Researcher: The target is a DUF1653 domain-containing protein, with this sequence: MVKLGKYQHFKGNYYQVLHLARHSESEEYLVVYHAEDKKNDIWVRPLEMFNETIVRNGKSMLRFQFIEE

The starting minibinder is: MKLTAKEVIDLLKDKYKIEKVKSYGYDIYEVYKKGEKNPKYLFIFDENGEFVSAIALGFSKEKKYSSIDLGKYIFIFEKIGNQYKLIEIKEK

Computed backbone of the complex, before any changes:
């Protein structure tokens, strides 16, 4: 699942998650979001990929970390 | 070009089922082909009703371009990764 709101990408950039949608054919959940400073550049990413963990410097962390609603 | 939610949604409502969701200062409209349980498009407007963007939610993976014809406007999407991004709005 995913909370709507502000996230920080592991590289430090901020994103706003607006909505959780379904792909019309596969019914997979898609996270609808944009970079904080690019409100008209809307992207989607499969929910599983949005919520994935990455390994950096031997430490496991979320690719996108929830900051606030 | 200034597109408003009133104009765009009025053009869509004859052919599509439309459900509105508000999120963080945006009005997001989920646009369904009639009889389908999942939305085909999102149309996104700011709190002033001005157009922000649109997204196509799941066309055939083999197509490079897609469009939705509203009569007065044609919205054209290009496949980029796992989505179709809006690249052009043509006005007749």
């Amino acid at each position: 699942m995913v909370k709507l709101g502000k996230y920080q990408h592991f590289k430090g950039n901020y994103y706003q998650v607006l909505h959780l949608a379904r792909h019309s054919e596969s019914e997979e959940y898609l996270v609808v979001y944009h970079a904080e400073d690019k409100k008209n550049d809307i992207w989607v990413r499969p929910l599983e990929m949005f919520n994935e963990t990455i390994v950096r410097n031997g430490k496991s962390m979320l690719r996108f970390q929830f900051i606030e609603e | 070009m200034k597109l408003t939610a009133k104009e765009v949604i009025d053009l869509l409502k004859d052919k599509y089922k439309i459900e509105k969701v508000k999120s963080y200062g945006y009005d997001i409209y989920e646009v369904y082909k009639k009889g389908e349980k999942n939305p085909k498009y999102l149309f996104i407007f700011d709190e002033n009703g001005e157009f922000v963007s649109a997204i196509a939610l799941g066309f055939s993976k083999e197509k490079k371009y897609s469009s939705i014809d509203l009569g007065k406007y044609i919205f054209i999407f290009e496949k980029i990764g796992n989505q179709y991004k809006l690249i052009e709005i043509k006005e007749k």

All structures and binding changes here are computed predictions, not experimental observations.

The first edit is S23→A, in the binder's first strand, where the serine hydrogen-bonds to the backbone of target L18. Is it likely to harm binding?

Modeller: No, it is likely neutral, so the starting design stays. Alanine gives up the hydrogen bond but rests against L18, and binder Y24 gains a bond to the backbone of target G5. A few contacts fade elsewhere. The hydroxyl appears dispensable.

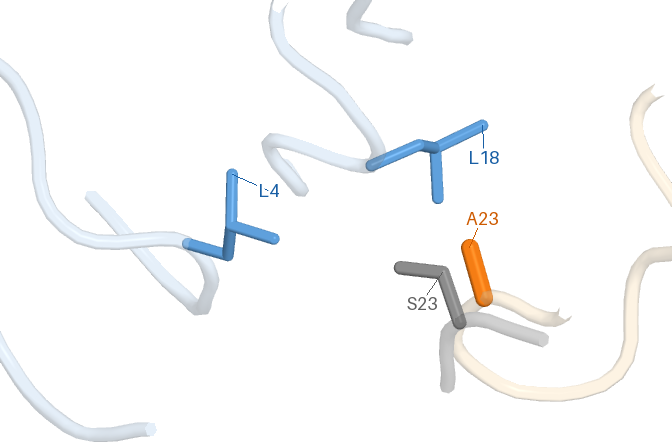
Binder edit S23→A near target L4 and L18, with the old side chain gray, the new one orange and target residues blue. Throughout, dashed lines are the polar contacts of just the one model drawn; the text counts only contacts that most of the models share.

Researcher: Next come L42→I and L57→F together. Binder L42, in strand 3, lies against target H19 and V32. Loop residue L57 touches target A21 and hydrogen-bonds to S24 through its backbone. What happens to binding?

Modeller: It likely goes down. I42 only grazes target H19 and A21, while F57 settles against H23 and L30 without the bonds to S24. Both leucines may fit their sites better, but the pairing hides which edit costs more.

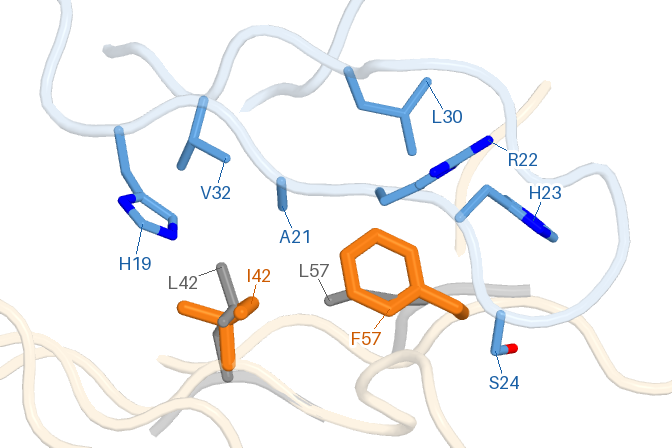
Binder edits L42→I and L57→F, with target H19, A21, H23, S24, L30 and V32.

Researcher: Binder V52, in strand 4, sits against target N40. After V52→Y, how well does the design bind?

Modeller: Probably less well than before. Tyrosine reaches target K39 and hydrogen-bonds to its backbone and to N40. However, binder S23 and Y26 lose their bonds to target L18 and H34, and binder I44 leaves target I42. The large ring may shift the binder, gaining locally at the expense of the wider fit.

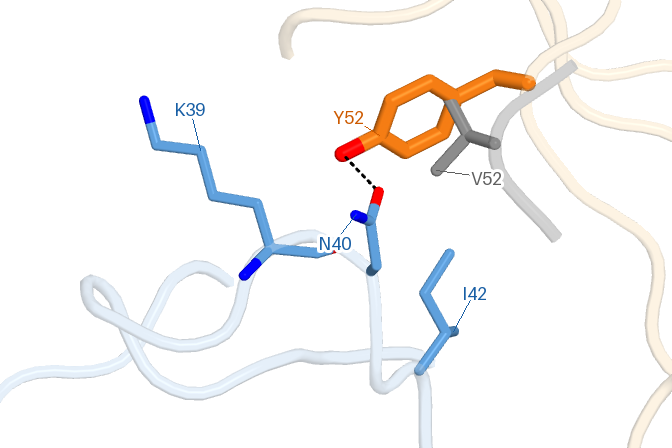
Binder edit V52→Y beside target K39, N40 and I42.

Researcher: What is the net effect of L42→R with F59→Y? The leucine contacts target H19 and V32, and F59, in a binder loop, just brushes target E25.

Modeller: A large predicted loss. The complex has no reliable modelled arrangement, so new contacts cannot be assigned. Putting a long, charged side chain against the partly nonpolar patch at target V32 is a plausible cause, although F59→Y could contribute.

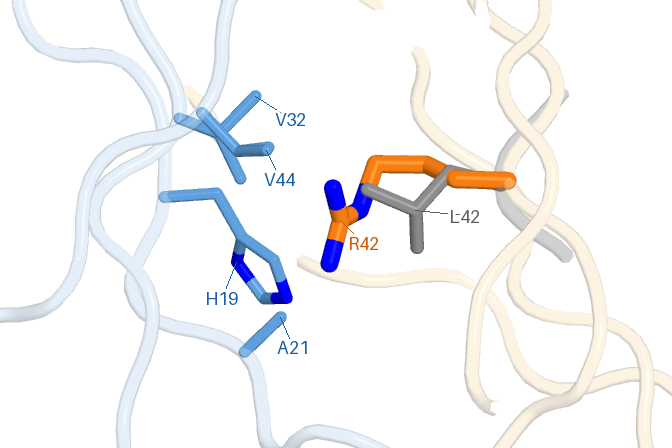
Binder edit L42→R, laid onto the earlier design's pose, with target H19, A21, V32 and V44.

Researcher: Binder Q83, in strand 7, hydrogen-bonds to the backbone of target I42 and V44 and lies against W43 and V44. Is Q83→M likely to be harmful?

Modeller: No, likely neutral, and it is not kept. Methionine cannot make those hydrogen bonds but still contacts target W43 and V44. Its nonpolar surface may compensate, or the bonds may add little over those glutamine could make with water.

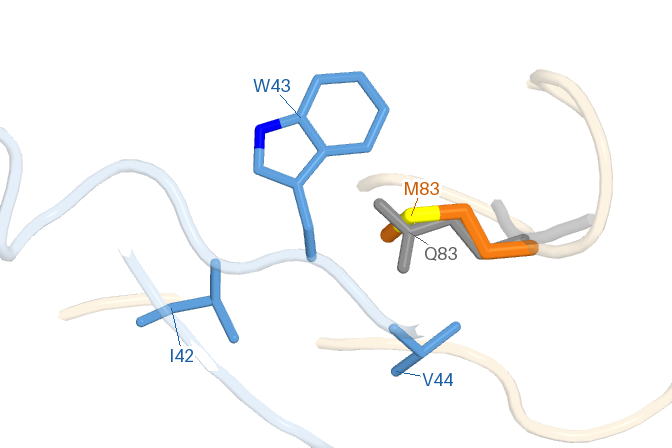
Binder edit Q83→M with target I42, W43 and V44.

Researcher: Now S53→G with K85→R. Binder S53, in strand 4, lightly touches target N40 and I42. K85, in strand 7, forms a salt bridge with target D41, bonds to the I42 backbone and leans on W43. What happens to binding?

Modeller: It is predicted to fall. Arginine keeps the salt bridge and the W43 contact but loses the backbone bond. G53 makes no lasting contact, and binder V52 comes away from target N40. Glycine may loosen the strand, or arginine may fit less neatly; the two cannot be separated here.

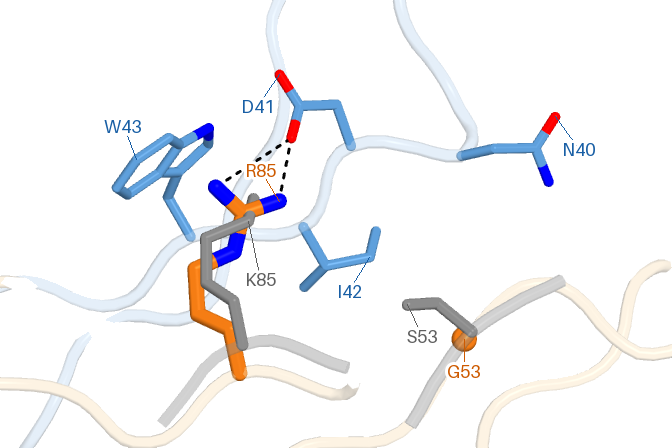
Binder edits S53→G and K85→R with target N40, D41, I42 and W43.

Researcher: Binder L57 again, with its contact to target A21 and its backbone bonds to S24. After L57→Y alone, how well does the design bind?

Modeller: Probably less well. Tyrosine touches target A21 and L30, but the bonds to S24 disappear, as does the one from binder G58. Phenylalanine at 57 also lacks these bonds, which suggests that an aromatic ring pushes this loop's backbone out of position. A side chain can matter through where it holds the main chain.

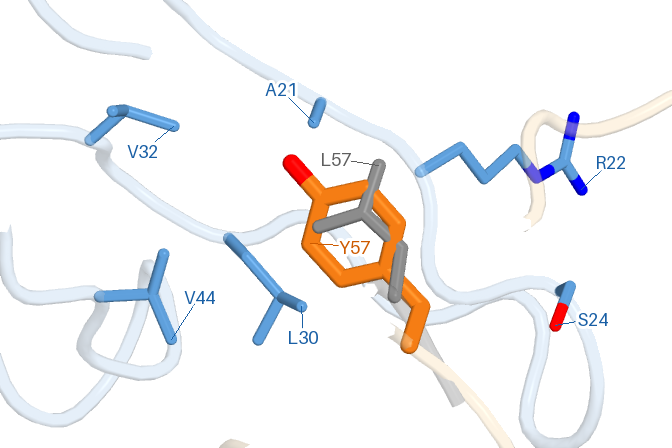
Binder edit L57→Y with target A21, R22, S24, L30, V32 and V44.

Researcher: Next door, binder G58 hydrogen-bonds through its backbone to target S24. What is the net effect of G58→L?

Modeller: No net effect is predicted. The backbone at 58 bonds to target H23 instead. Binder F59 moves against target E25, and binder D46 gains a salt bridge with target K39. The loop seems able to accommodate a side chain here, but these rearrangements bring no clear advantage.

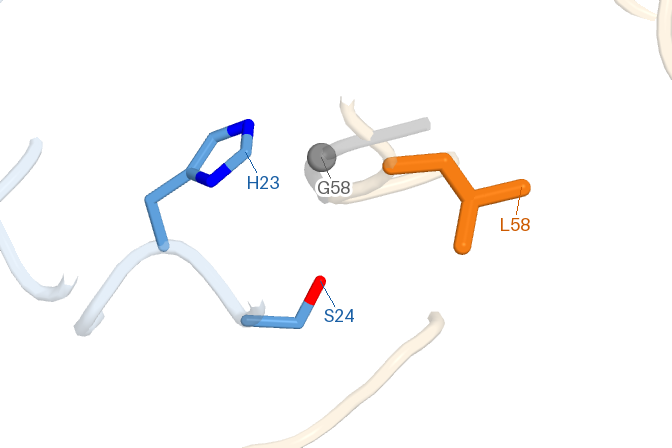
Binder edit G58→L beside target H23 and S24.

Researcher: Binder Y24, in a loop, bonds to the backbone of target L4 and lies against L4, G5 and E69. Is Y24→K likely to be harmful?

Modeller: No, likely neutral, so the starting design is still the best design so far. Lysine retains only a faint contact with target E69. Losing the ring's contacts costs surprisingly little, perhaps because this patch, formed by the two ends of the target chain, contributes little to binding.

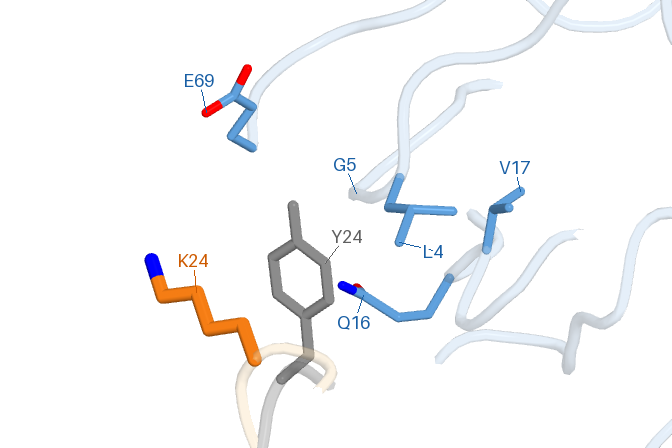
Binder edit Y24→K with target L4, G5, Q16, V17 and E69.

Researcher: What happens with K85→V, replacing the binder lysine that engages target D41, the I42 backbone and W43?

Modeller: Binding likely goes down. Valine makes neither polar interaction and hardly reaches target W43. A short, branched side chain probably cannot stretch along the tryptophan ring as lysine does, though this variant cannot show which lost contact matters most.

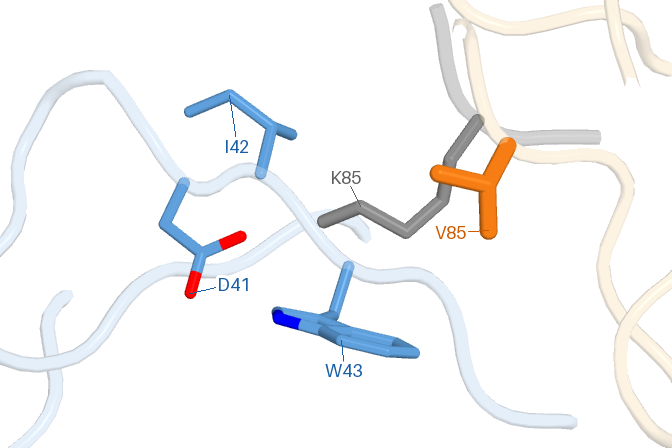
Binder edit K85→V with target D41, I42 and W43.

Researcher: Now F59→M with K85→Q. Binder F59 only skims target E25, while K85 has those same contacts with D41, I42 and W43. How well does this variant bind?

Modeller: Probably about as well as before, and neither edit is kept. Glutamine loses the salt bridge and backbone bond but stays against target W43, and the M59 backbone bonds to target H23. Set beside valine, this hints that reaching W43 matters more than charge. However, M59 could be offsetting a loss at 85.

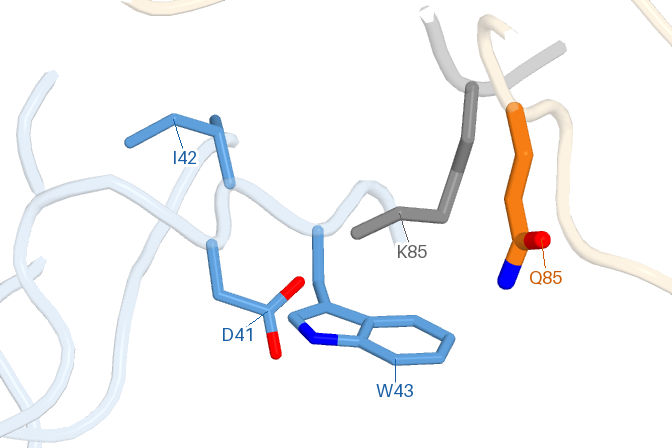
Binder edit K85→Q with target D41, I42 and W43.

Researcher: What is the net effect of G58→N, at the binder glycine whose backbone bonds to target S24?

Modeller: A predicted gain, and this becomes the best design so far. Asparagine makes only light contact with target H23 and S24, so the contacts do not explain the improvement. It tolerates turn geometries often occupied by glycine while being less flexible, so it may steady the loop in a way leucine does not.

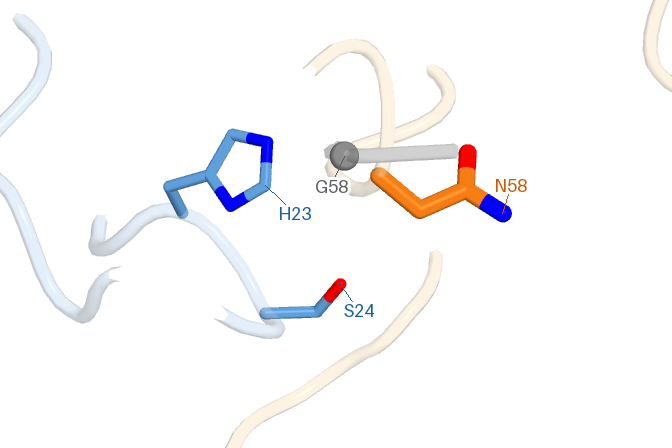
Binder edit G58→N beside target H23 and S24.

Researcher: With N58 carried forward, consider K61→G. This binder loop lysine has no persistent contact with the target. Is the edit likely to be harmful?

Modeller: Yes, likely harmful, so K61 stays. Glycine makes no lasting contact either, and the only gain is binder I55 touching target V44, which does not account for the result. Glycine may make the loop too mobile, or removing a positive charge may weaken attraction to the acidic stretch around target E25.

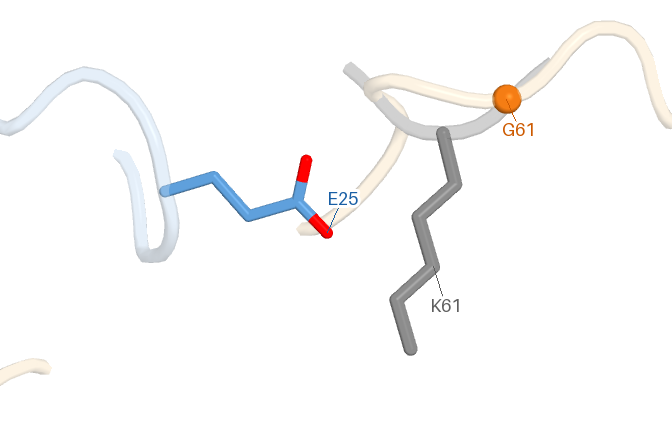
Binder edit K61→G with target E25.

Researcher: Binder Y26, in strand 2, rests on target L18 and hydrogen-bonds to H34. What happens to binding in the Y26→F variant?

Modeller: It likely goes up, and F26 joins N58 in the best design so far. Without the hydroxyl, the ring nestles among target L18, H34, K39 and I42. Other contacts shift too: binder I55 trades target I42 for V44, and Q83 loses its bond to the target I42 backbone. The site seems to prefer a fully nonpolar ring, which can settle in without having to satisfy a polar group.

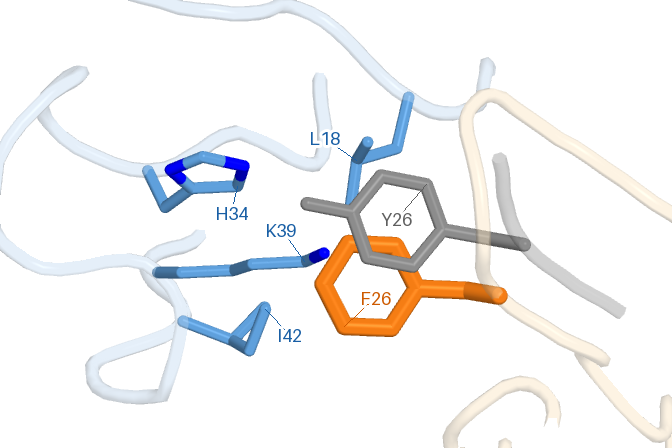
Binder edit Y26→F with target L18, H34, K39 and I42.

Researcher: N58→G restores the original binder residue, replacing an asparagine that only brushes target H23 and S24. How well does the design bind then?

Modeller: Probably less well, so N58 remains. Glycine touches the same residues just as lightly, but binder F59 loses its backbone bond to target H23, and binder N38 its bond to target E27. Asparagine is thus favored over glycine with either ring at 26, consistent with a role in shaping the loop.

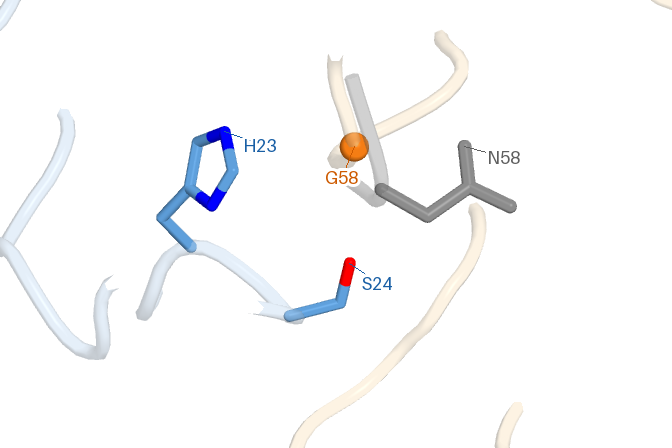
Binder edit N58→G beside target H23 and S24.

Researcher: What is the net effect of G35→D with Q83→E? Binder G35 is in a loop with no stable target contact. Q83 now lies against target W43 and V44 and bonds to the V44 backbone.

Modeller: A predicted gain, and both edits are kept. E83 forms a salt bridge with target R45, hydrogen-bonds to Y33 and lies against W43 and R45. Binder K61 also pairs with target E28, while binder K37 loses its bridge to E27. D35 stays clear of the target. Glutamate's charge, which glutamine and methionine lack, is a plausible explanation, but no variant separates it from G35→D.

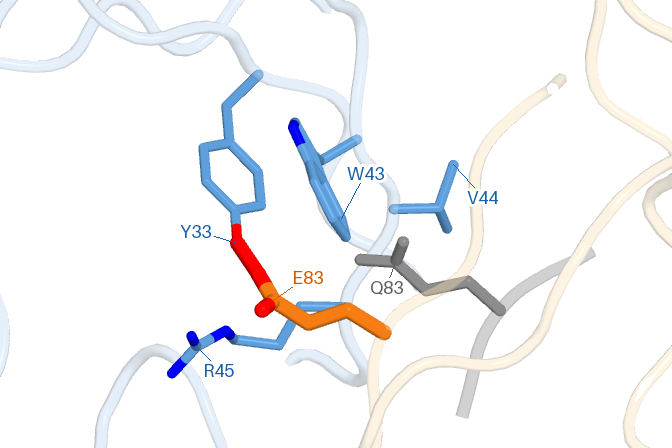
Binder edit Q83→E with target Y33, W43, V44 and R45.

Researcher: Which design is best overall?

Modeller: That last variant, carrying Y26→F, G35→D, G58→N and Q83→E. It is predicted to bind far better than the start, with a confidently modelled interface. Its sequence is: MKLTAKEVIDLLKDKYKIEKVKSYGFDIYEVYKKDEKNPKYLFIFDENGEFVSAIALNFSKEKKYSSIDLGKYIFIFEKIGNEYKLIEIKEK

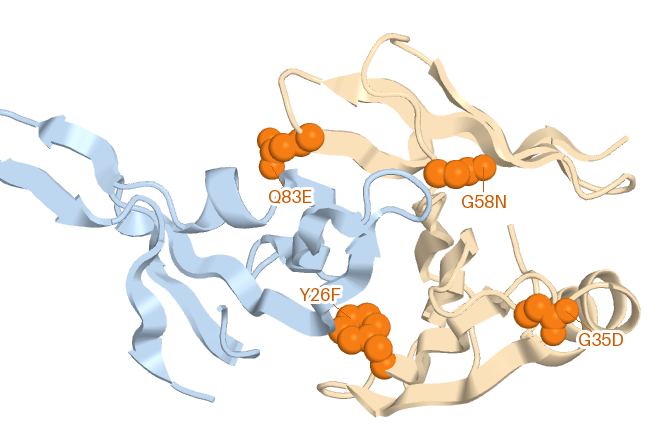
The final complex, with the target pale blue, the binder pale orange and side chains that differ from the start as orange spheres.

Researcher: What does this target want from a binder?

Modeller: The predictions favor nonpolar side chains of the right size against its strands: phenylalanine at binder 26 for target L18 and H34, leucine at 42 by H19, and compact valine at 52 by N40 and I42. Along target H23 and S24, they favor a loop with leucine at 57 and asparagine at 58, which appear to position its backbone for hydrogen bonding.

Around target W43, they favor long polar side chains at binder 83 and 85: glutamate facing R45, supported only together with D35, and lysine facing D41, where glutamine may also serve. Lysine at binder 61 is worth keeping near target E28, while 23 and 24 tolerate the replacements tried.

They disfavor aromatic rings at binder 57, tyrosine at 52, valine at 85 and glycine at 58 or 61. Arginine or isoleucine at 42 and glycine at 53 are suspect, though each appears only alongside another edit.